# Side-chain substitutions in a minibinder against a PrcB family protein

The target was a protease complex subunit of the PrcB family, from Burkholderiales.

Target sequence: MTNLRLALGVCASLLLAACQAQQPQSASAPLELETLHRSAQCGTAAASLLGVPDQASLDSVLNAGMLGATRTVTVDFAQRSVFRLSMGQQPTAGASLAITSLSVDSTHRRMTVNAVWKLPEPGSMQATVVTRPCVVFSVLRGDYRSARVIDSQQQQRLLVDLSAMAR

Starting minibinder sequence: GRMEAYTQEGTKIMTLPESALRLIAPRRYEFVSIDQDKNLSAEERDRWHFLFEEKDGKLYLLDIEED

This is the structural model for those sequences.
């Protein structure tokens, strides 16, 4: 049973360490991410991280496609904040945008969004359709003053001021 | 058979064999495009769901969803 104990211990230790041992540090703490939607047609023309302030706005974003009446995601906006991350307009399909984790620096009230921000492989054949990739996600409601988006190569893609965001 | 796929503005995107299309609702089809990077496992490969509306034997793009 040594391998099973090691495997279970590693999973439990990593979860507990991530939640308990790493939380006393005031520099950054993980936030629970809920990804609500990913589409190549839901983004803004320029790269941005924007608040989605209410259910009607969320419905509009989620149902912009012609299949639109079928996607319903209800969010309790008293408990959770919703955002749309957009990588900007792309000349072809094949770009990919995903969020891997969120964290907050409570001292500065700054959210860090860790993202996969991928362009198509150079020289690949892609459909010649203009796209605007986006990820719509929720997080525990909080007084976030700013946010930054960091890609998998540790490059900062966005730094945004959230202090003027409507509720 | 094959079907031609277009943007809503009428720009041709691709030609697809009918066998690559999945009917998901009346006049609504899905094509799943998978990243061809052979250095990735199946779980690591990006998957894009092209969603089409069929009109007069042609497909028109509604959305591209990512897994």
């Amino acid at each position: 049973m040594t391998n099973l104990r090691l495997a279970l211990g590693v999973c439990a230790s990593l979860l507990l360490a991530a939640c308990q041992a790493q939380q006393p540090q005031s520099a950054s703490a993980p936030l629970e991410l809920e990804t609500l939607h990913r589409s190549a047609q839901c983004g803004t023309a320029a790269a941005s991280l924007l608040g989605v302030p209410d259910q009607a706005s969320l419905d509009s974003v989620l149902n912009a496609g012609m299949l639109g009446a079928t996607r319903t995601v209800t969010v309790d906006f008293a408990q959770r904040s919703v955002f749309r991350l957009s990588m900007g307009q792309q000349p072809t399909a094949g770009a990919s945008l995903a969020i891997t984790s969120l964290s907050v620096d409570s001292t500065h009230r700054r959210m860090t969004v860790n993202a996969v921000w991928k362009l198509p492989e150079p020289g690949s054949m892609q459909a010649t359709v203009v796209t605007r990739p986006c990820v719509v996600f929720s997080v525990l409601r909080g007084d976030y003053r700013s946010a930054r988006v960091i890609d998998s190569q540790q490059q900062q893609r966005l730094l945004v001021d959230l202090s003027a965001m409507a509720r | 058979g094959r079907m031609e796929a277009y943007t809503q503005e009428g720009t041709k995107i691709m030609t697809l064999p009918e066998s690559a299309l999945r009917l998901i609702a009346p006049r609504r089809y899905e094509f799943v495009s998978i990243d061809q990077d052979k250095n990735l496992s199946a779980e690591e490969r990006d998957r894009w769901h092209f969603l089409f509306e069929e009109k007069d034997g042609k497909l028109y793009l509604l959305d591209i969803e990512e897994d």

All structures and binding effects described here were computed, and none was measured.

## Design 1: L61Y

L61Y was a far poorer predicted binder than the starting design, which remained the incumbent. Leu61, in the binder's sixth strand, had only grazed target Gln41 and Val129. With tyrosine there, the complex could not be modelled reliably. The larger ring may not have fitted, but such light original contacts did little to explain the loss.

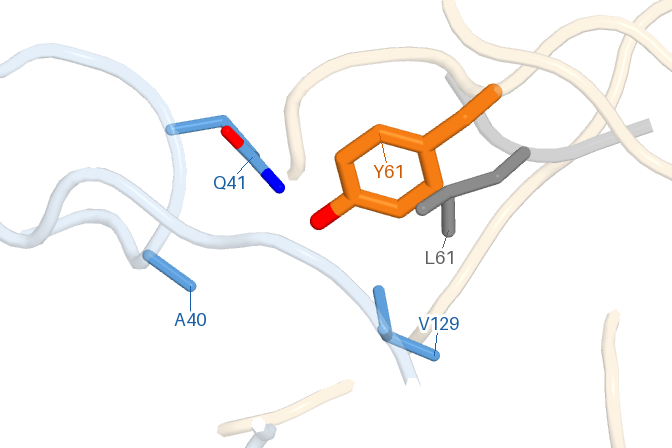
L61Y near target Ala40, Gln41 and Val129, with the old side chain in gray, the new one in orange and target residues in blue. Each close-up shows one of several predicted models, with close polar atoms joined by dashes; the text follows the consensus of the predictions, so the two can differ.

## Design 2: E66I

With E66I, the design was expected to be a much stronger binder, and it became the incumbent. Glu66, in the binder's sixth strand, had made a salt bridge and a backbone hydrogen bond with target Arg38. Isoleucine kept the backbone bond and lay against target Arg38, Ser39 and Ala40.

Binder Asp46 now formed a salt bridge with target Arg38 and a hydrogen bond to Ser96, while binder Asp35 paired with target Lys118. The backbone hydrogen bond from binder Asp67 to target Arg38 was lost. Isoleucine's branched, nonpolar side chain favors strands, and it probably improved the packing while another acid took over the charge pairing.

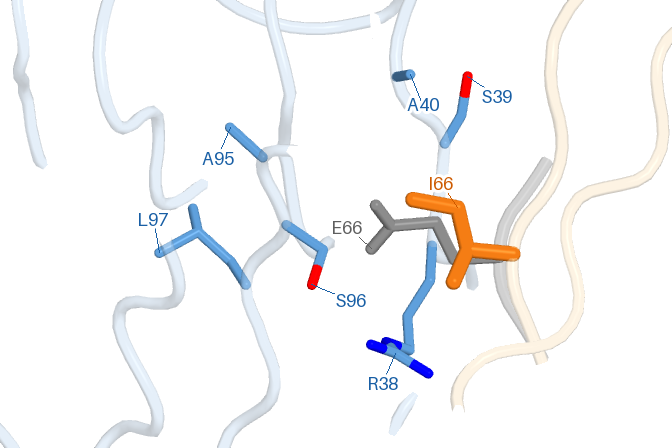
E66I among target Arg38, Ser39, Ala40 and Ser96.

## Design 3: I66M

I66M gave a poorer predicted binder, so isoleucine stayed. Methionine preserved the backbone bond and the existing packing at this position, and also reached target Ser96, but binder Ile64 lost contact with target Gln41. A longer, more flexible side chain may have steadied the strand less well.

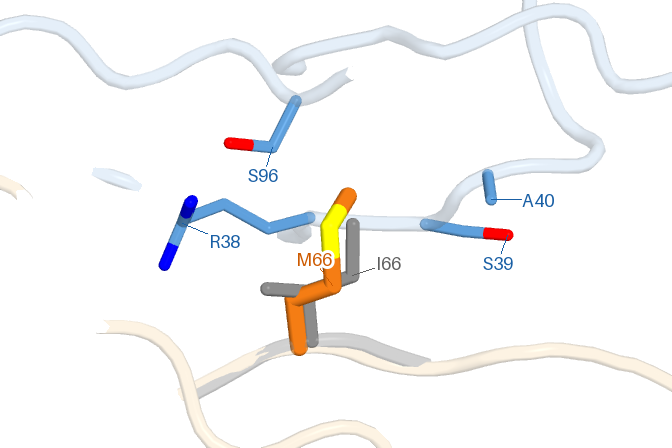
I66M beside target Arg38, Ser39, Ala40 and Ser96.

## Design 4: I64R

The I64R design was expected to be a far weaker binder and was discarded. Ile64, also in the binder's sixth strand, had rested against target Ala40 and Gln41 while its backbone hydrogen-bonded to Ser39 and Ala40. Arginine yielded no dependable model of the complex. A long, charged side chain was probably hard to accommodate where the two backbones met.

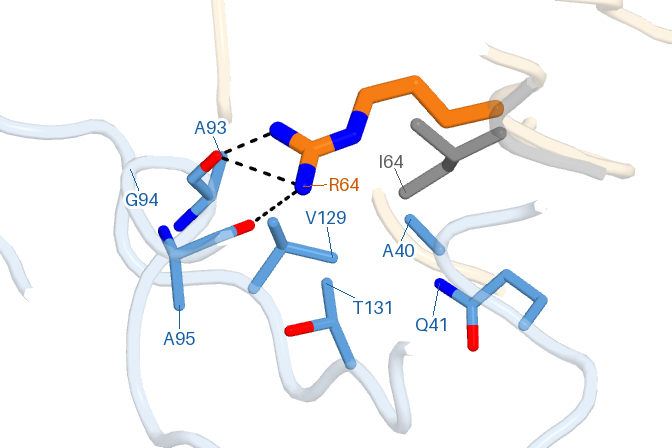
I64R with target Ala40, Gln41, Val129 and Thr131.

## Design 5: D37N

D37N was about as good a predicted binder as the incumbent and was not adopted. Asp37, in a binder loop, had sat near the like charge of target Glu121. Neutral asparagine touched that glutamate and hydrogen-bonded to it. The apparent repulsion may have cost little to begin with, as is common where water screens charges.

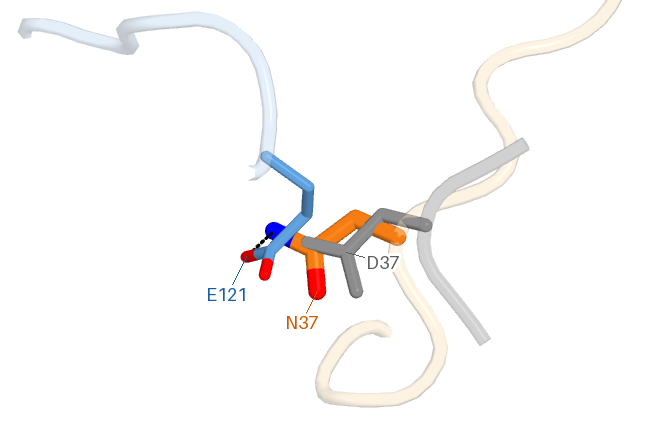
D37N next to target Glu121.

## Design 6: D35E

After D35E, the design was expected to be neither a stronger nor a weaker binder, and aspartate was retained. Either acid at this binder loop position formed a salt bridge with target Lys118. The longer glutamate also leaned against the lysine, while binder Trp48 lost contact with target Ser96. The charge pair seemed to tolerate both lengths.

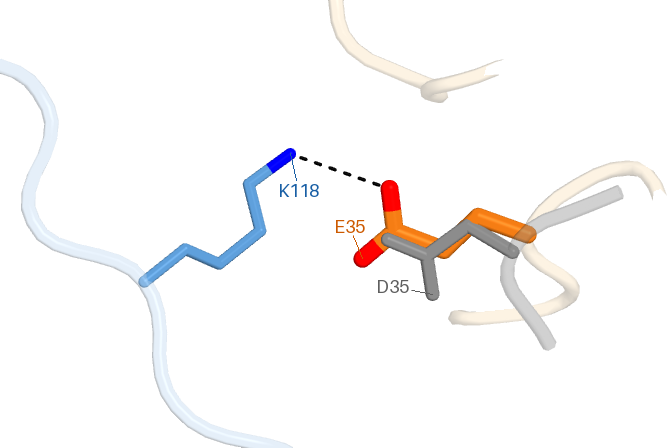
D35E beside target Lys118.

## Design 7: D35S/N39H/L40W/F50L

D35S/N39H/L40W/F50L produced a much poorer predicted binder, and none of these substitutions was kept. In the binder's loops, Ser35 gave up the salt bridge to target Lys118, His39 made firmer contact with target Glu121, and Trp40 lay against target Val116 and Lys118. In its fifth strand, Leu50 lost the light contact that phenylalanine had made with target Ala93 and Ala127.

Binder Leu51 also gained contact with target Met66, and binder Trp48 lost touch with target Ser96. The missing charge pair or aromatic ring could have outweighed the new packing, but no single substitution could be blamed.

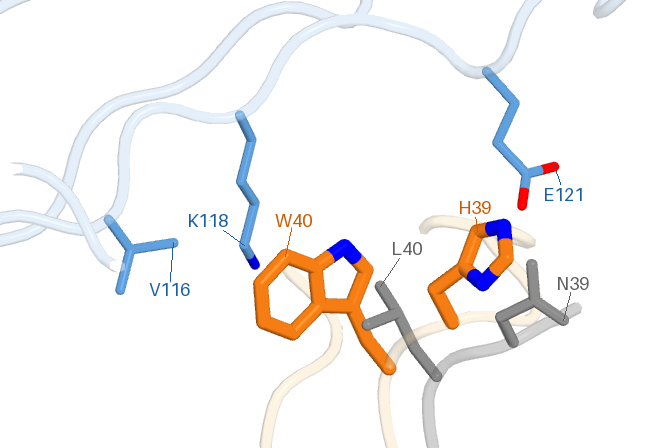
L40W and N39H near target Val116, Lys118 and Glu121.

## Design 8: L62P

L62P was expected to be a much weaker binder, leaving the incumbent in place. Leu62, in the binder's sixth strand, had brushed the target loop at Gly65, Met66 and Leu67. Proline made no lasting contact, and the binder sat differently on the target. Proline lacks a backbone NH and restricts backbone angles, so it probably distorted the strand.

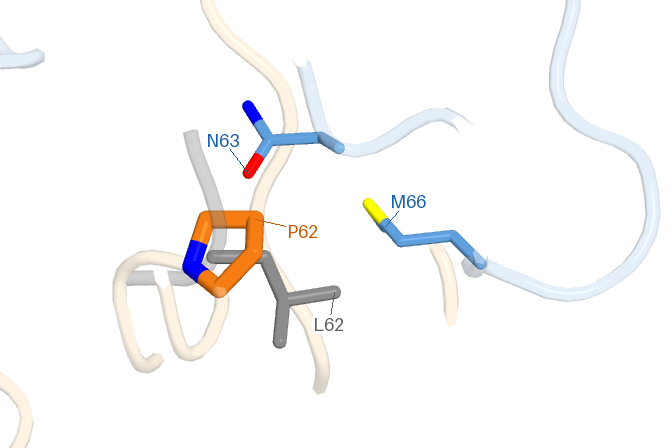
L62P with target Asn63 and Met66, the old binder overlaid on the new pose.

## Design 9: L62A

L62A made neither a better nor a poorer predicted binder, so leucine remained. Despite its size, alanine made contact with target Leu67, which leucine had only skimmed. Its acceptance suggested that proline had disturbed the backbone and that binder position 62 had little need of bulk.

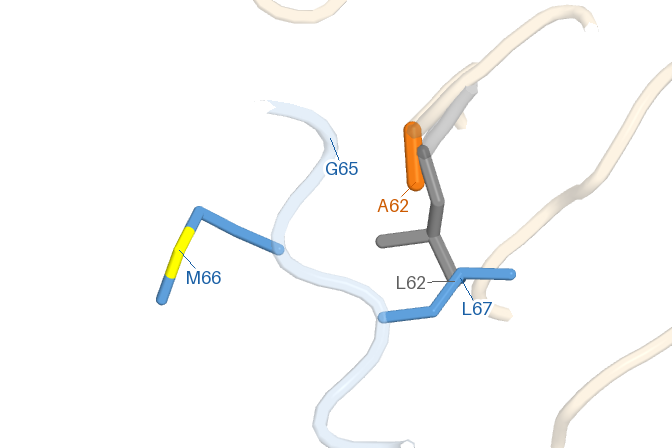
L62A alongside target Gly65, Met66 and Leu67.

## Design 10: W48V

The W48V design was a far poorer predicted binder and was set aside. Trp48, in the binder's fifth strand, had covered target Ala93, Gly94, Ala95 and Ser96, whereas valine made no persistent contact. Binder Phe50 settled against target Ala93, but binder Ile66 lost contact with target Ser39. These small target residues leave backbone accessible to a flat ring, and valine was probably too short to reach it.

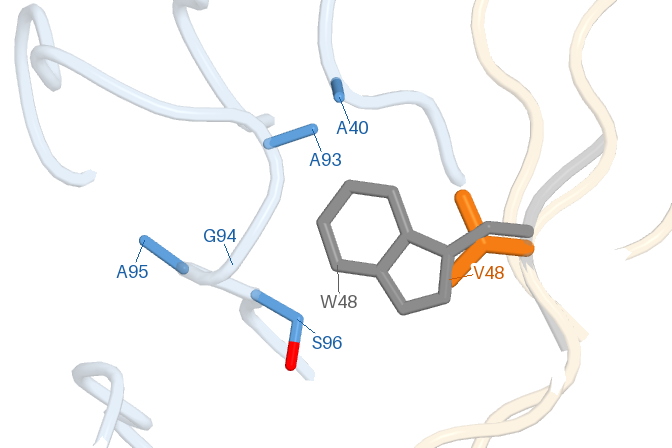
W48V facing target Ala93, Gly94, Ala95 and Ser96.

## Design 11: W48F

W48F was expected to be a stronger binder, and it joined E66I in the new incumbent. Phenylalanine retained tryptophan's contacts with target Gly94, Ala95 and Ser96. Target Ala93 now met binder Phe50 instead, and binder Ile66 gained contact with target Ser96. The smaller ring seemed to cover enough of the patch while leaving its neighbors room to pack.

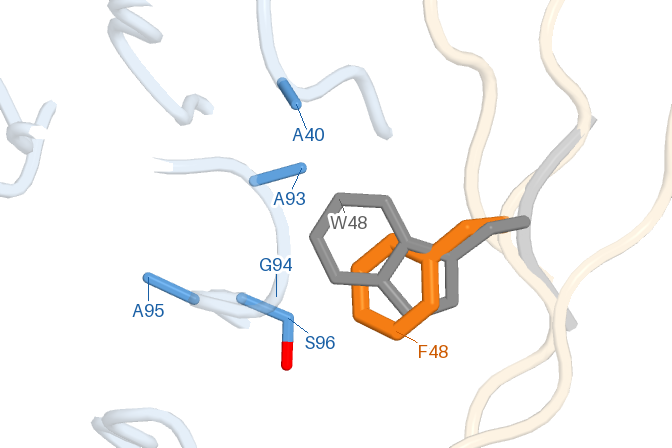
W48F facing target Ala93, Gly94, Ala95 and Ser96.

## Design 12: D46V/F50I/L51F/I64L

Combining D46V/F50I/L51F/I64L gave a much poorer predicted binder, and the incumbent stood. No trustworthy complex emerged, so only the old contacts offered clues. Binder Asp46 had linked its loop to target Arg38, Lys118 and Ser96 through polar bonds that valine's side chain cannot make. Binder Phe50 had covered target Ala93 and Ala127, binder Ile64 had bonded to target Ser39 and Ala40 through its backbone, and binder Leu51 had made no consistent contact. Losing the acid was a plausible cause, but the effects could not be separated.

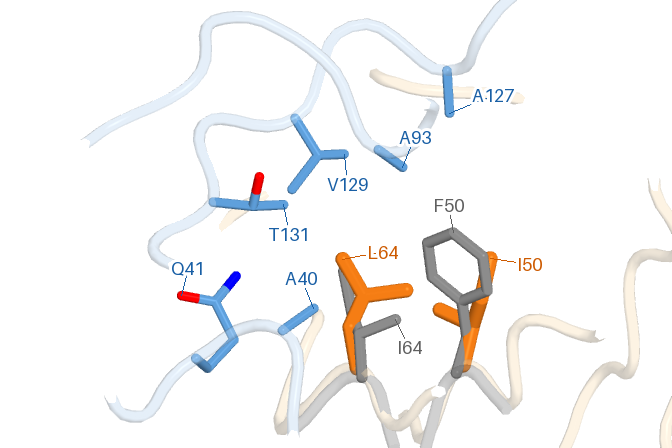
I64L and F50I with target Ala40, Gln41, Ala93, Ala127 and Val129.

## Design 13: K12Y

K12Y was expected to be about as strong a binder as the incumbent and was not carried forward. At this binder loop position, lysine and tyrosine alike made only glancing contact with target Thr128. The site was probably too peripheral for charge or aromatic character to matter.

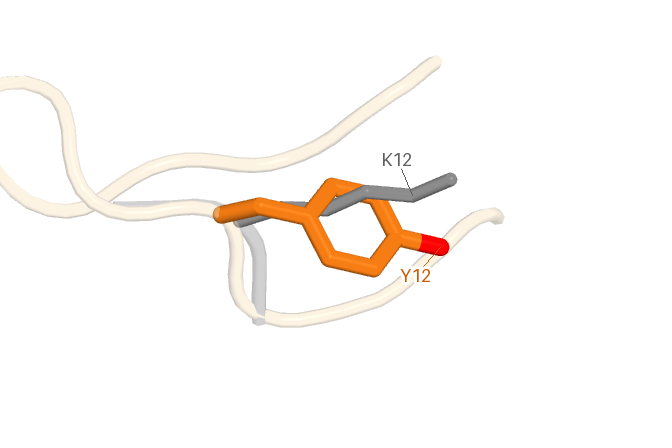
K12Y, with no target residue near enough to be drawn.

## Design 14: D37N

On the E66I/W48F incumbent, D37N again gave an essentially equivalent predicted binder and was left out. This time asparagine only brushed target Glu121, without the earlier hydrogen bond, and binder Glu65 gained packing against target Arg71. Removing the like charge had made no clear difference in either background.

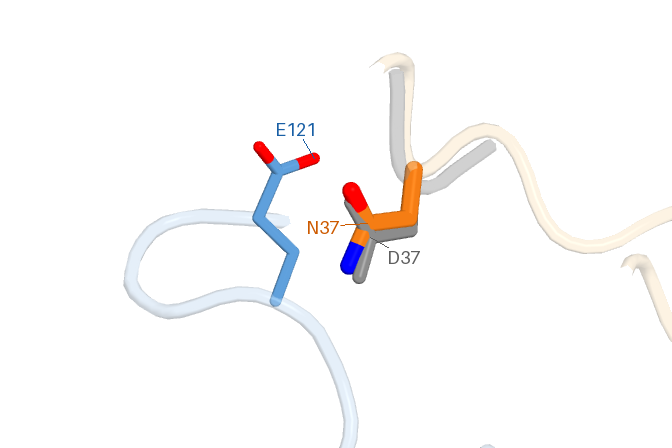
D37N near target Glu121.

## Design 15: I66W

With I66W, the design was expected to be a weaker binder, and Ile66 was kept. Tryptophan maintained isoleucine's side-chain contacts, extended to target Leu97 and Pro133, and hydrogen-bonded to the Leu97 backbone. However, its own backbone bond to target Arg38 disappeared, as did that from binder Ile64 to target Ser39. Salt bridges from binder Asp35 to target Lys118 and from binder Asp46 to target Arg38 also broke. The bulky ring apparently gained its reach by displacing the strand and nearby charge pairs.

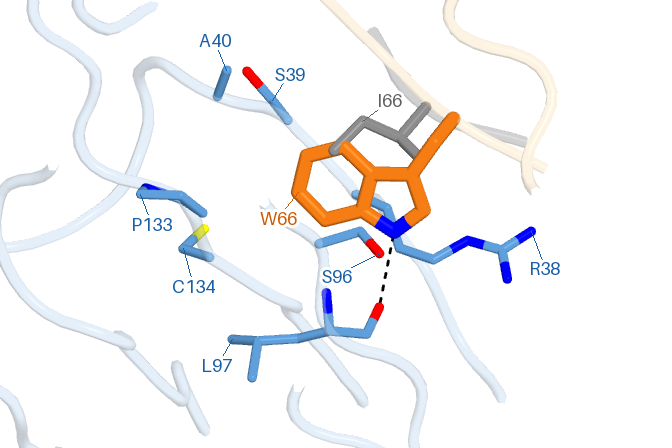
I66W among target Arg38, Ser39, Ala40, Ser96, Leu97 and Pro133.

## Design 16: R2T/F50W/E53L/D67S

R2T/F50W/E53L/D67S was a better predicted binder and became the incumbent. In the binder's fifth strand, Trp50 kept phenylalanine's contacts with target Ala93 and Ala127 and added Val129, while Leu53 came into slight contact with target Leu67. Binder position 2, in the first strand, made no lasting contact before or after, and Ser67 grazed target Arg38 as aspartate had.

Elsewhere, binder Gln8 hydrogen-bonded to the backbone of target Gly65, binder Glu65 gained packing against target Arg71, and binder Phe48 lost contact with target Ala95. Wider coverage of nonpolar surface by Trp50 was a reasonable explanation, although that substitution was never tried alone.

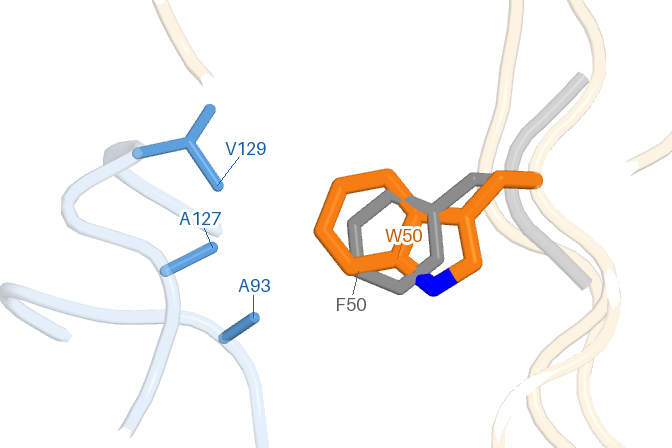
F50W against target Ala93, Ala127 and Val129.

## The resulting minibinder

The best design overall carried R2T/W48F/F50W/E53L/E66I/D67S. It was expected to be a far stronger binder than the starting design, and its interface was modelled with confidence.

Final sequence: GTMEAYTQEGTKIMTLPESALRLIAPRRYEFVSIDQDKNLSAEERDRFHWLFLEKDGKLYLLDIEIS

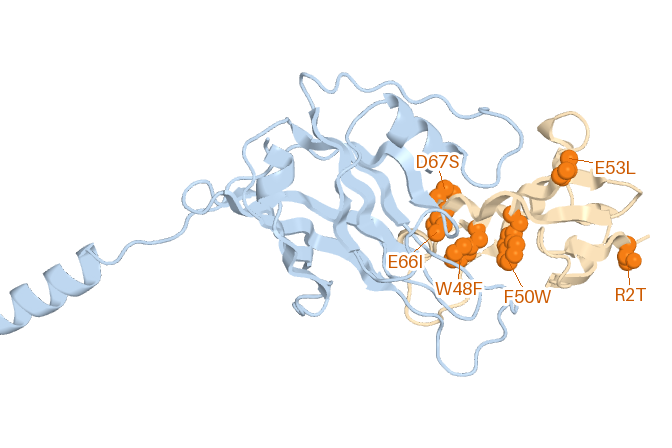
The whole final complex, with the target in pale blue, the binder in pale orange and side chains that differ from the start as orange spheres.

## What the predictions favor

The predictions favor a binder strand that hydrogen-bonds along target Arg38 to Ala40, with compact, branched, nonpolar side chains at binder positions 64 and 66. Isoleucine served at both, and at 66 it outperformed glutamate, methionine and tryptophan.

Beside that strand, they favor aromatic rings over the target's small residues. Phenylalanine was the best side chain tried at binder position 48, over target Gly94 and Ser96. Tryptophan at binder position 50 covered target Ala93, Ala127 and Val129, though its support came from a combined change.

The favored models also paired acids with the target's basic residues: binder Asp46 with Arg38 and Lys118, an acid at binder position 35 with Lys118, and binder Asp63 and Glu65 with Arg71. The need for each acid was not tested in isolation.

The substitutions tried at binder positions 12 and 37 offered no clear predicted gain. The choices to avoid were tyrosine at binder position 61, proline at 62, arginine at 64, a side chain as small as valine at 48, and added bulk at 66 that gained contacts at the expense of backbone hydrogen bonds.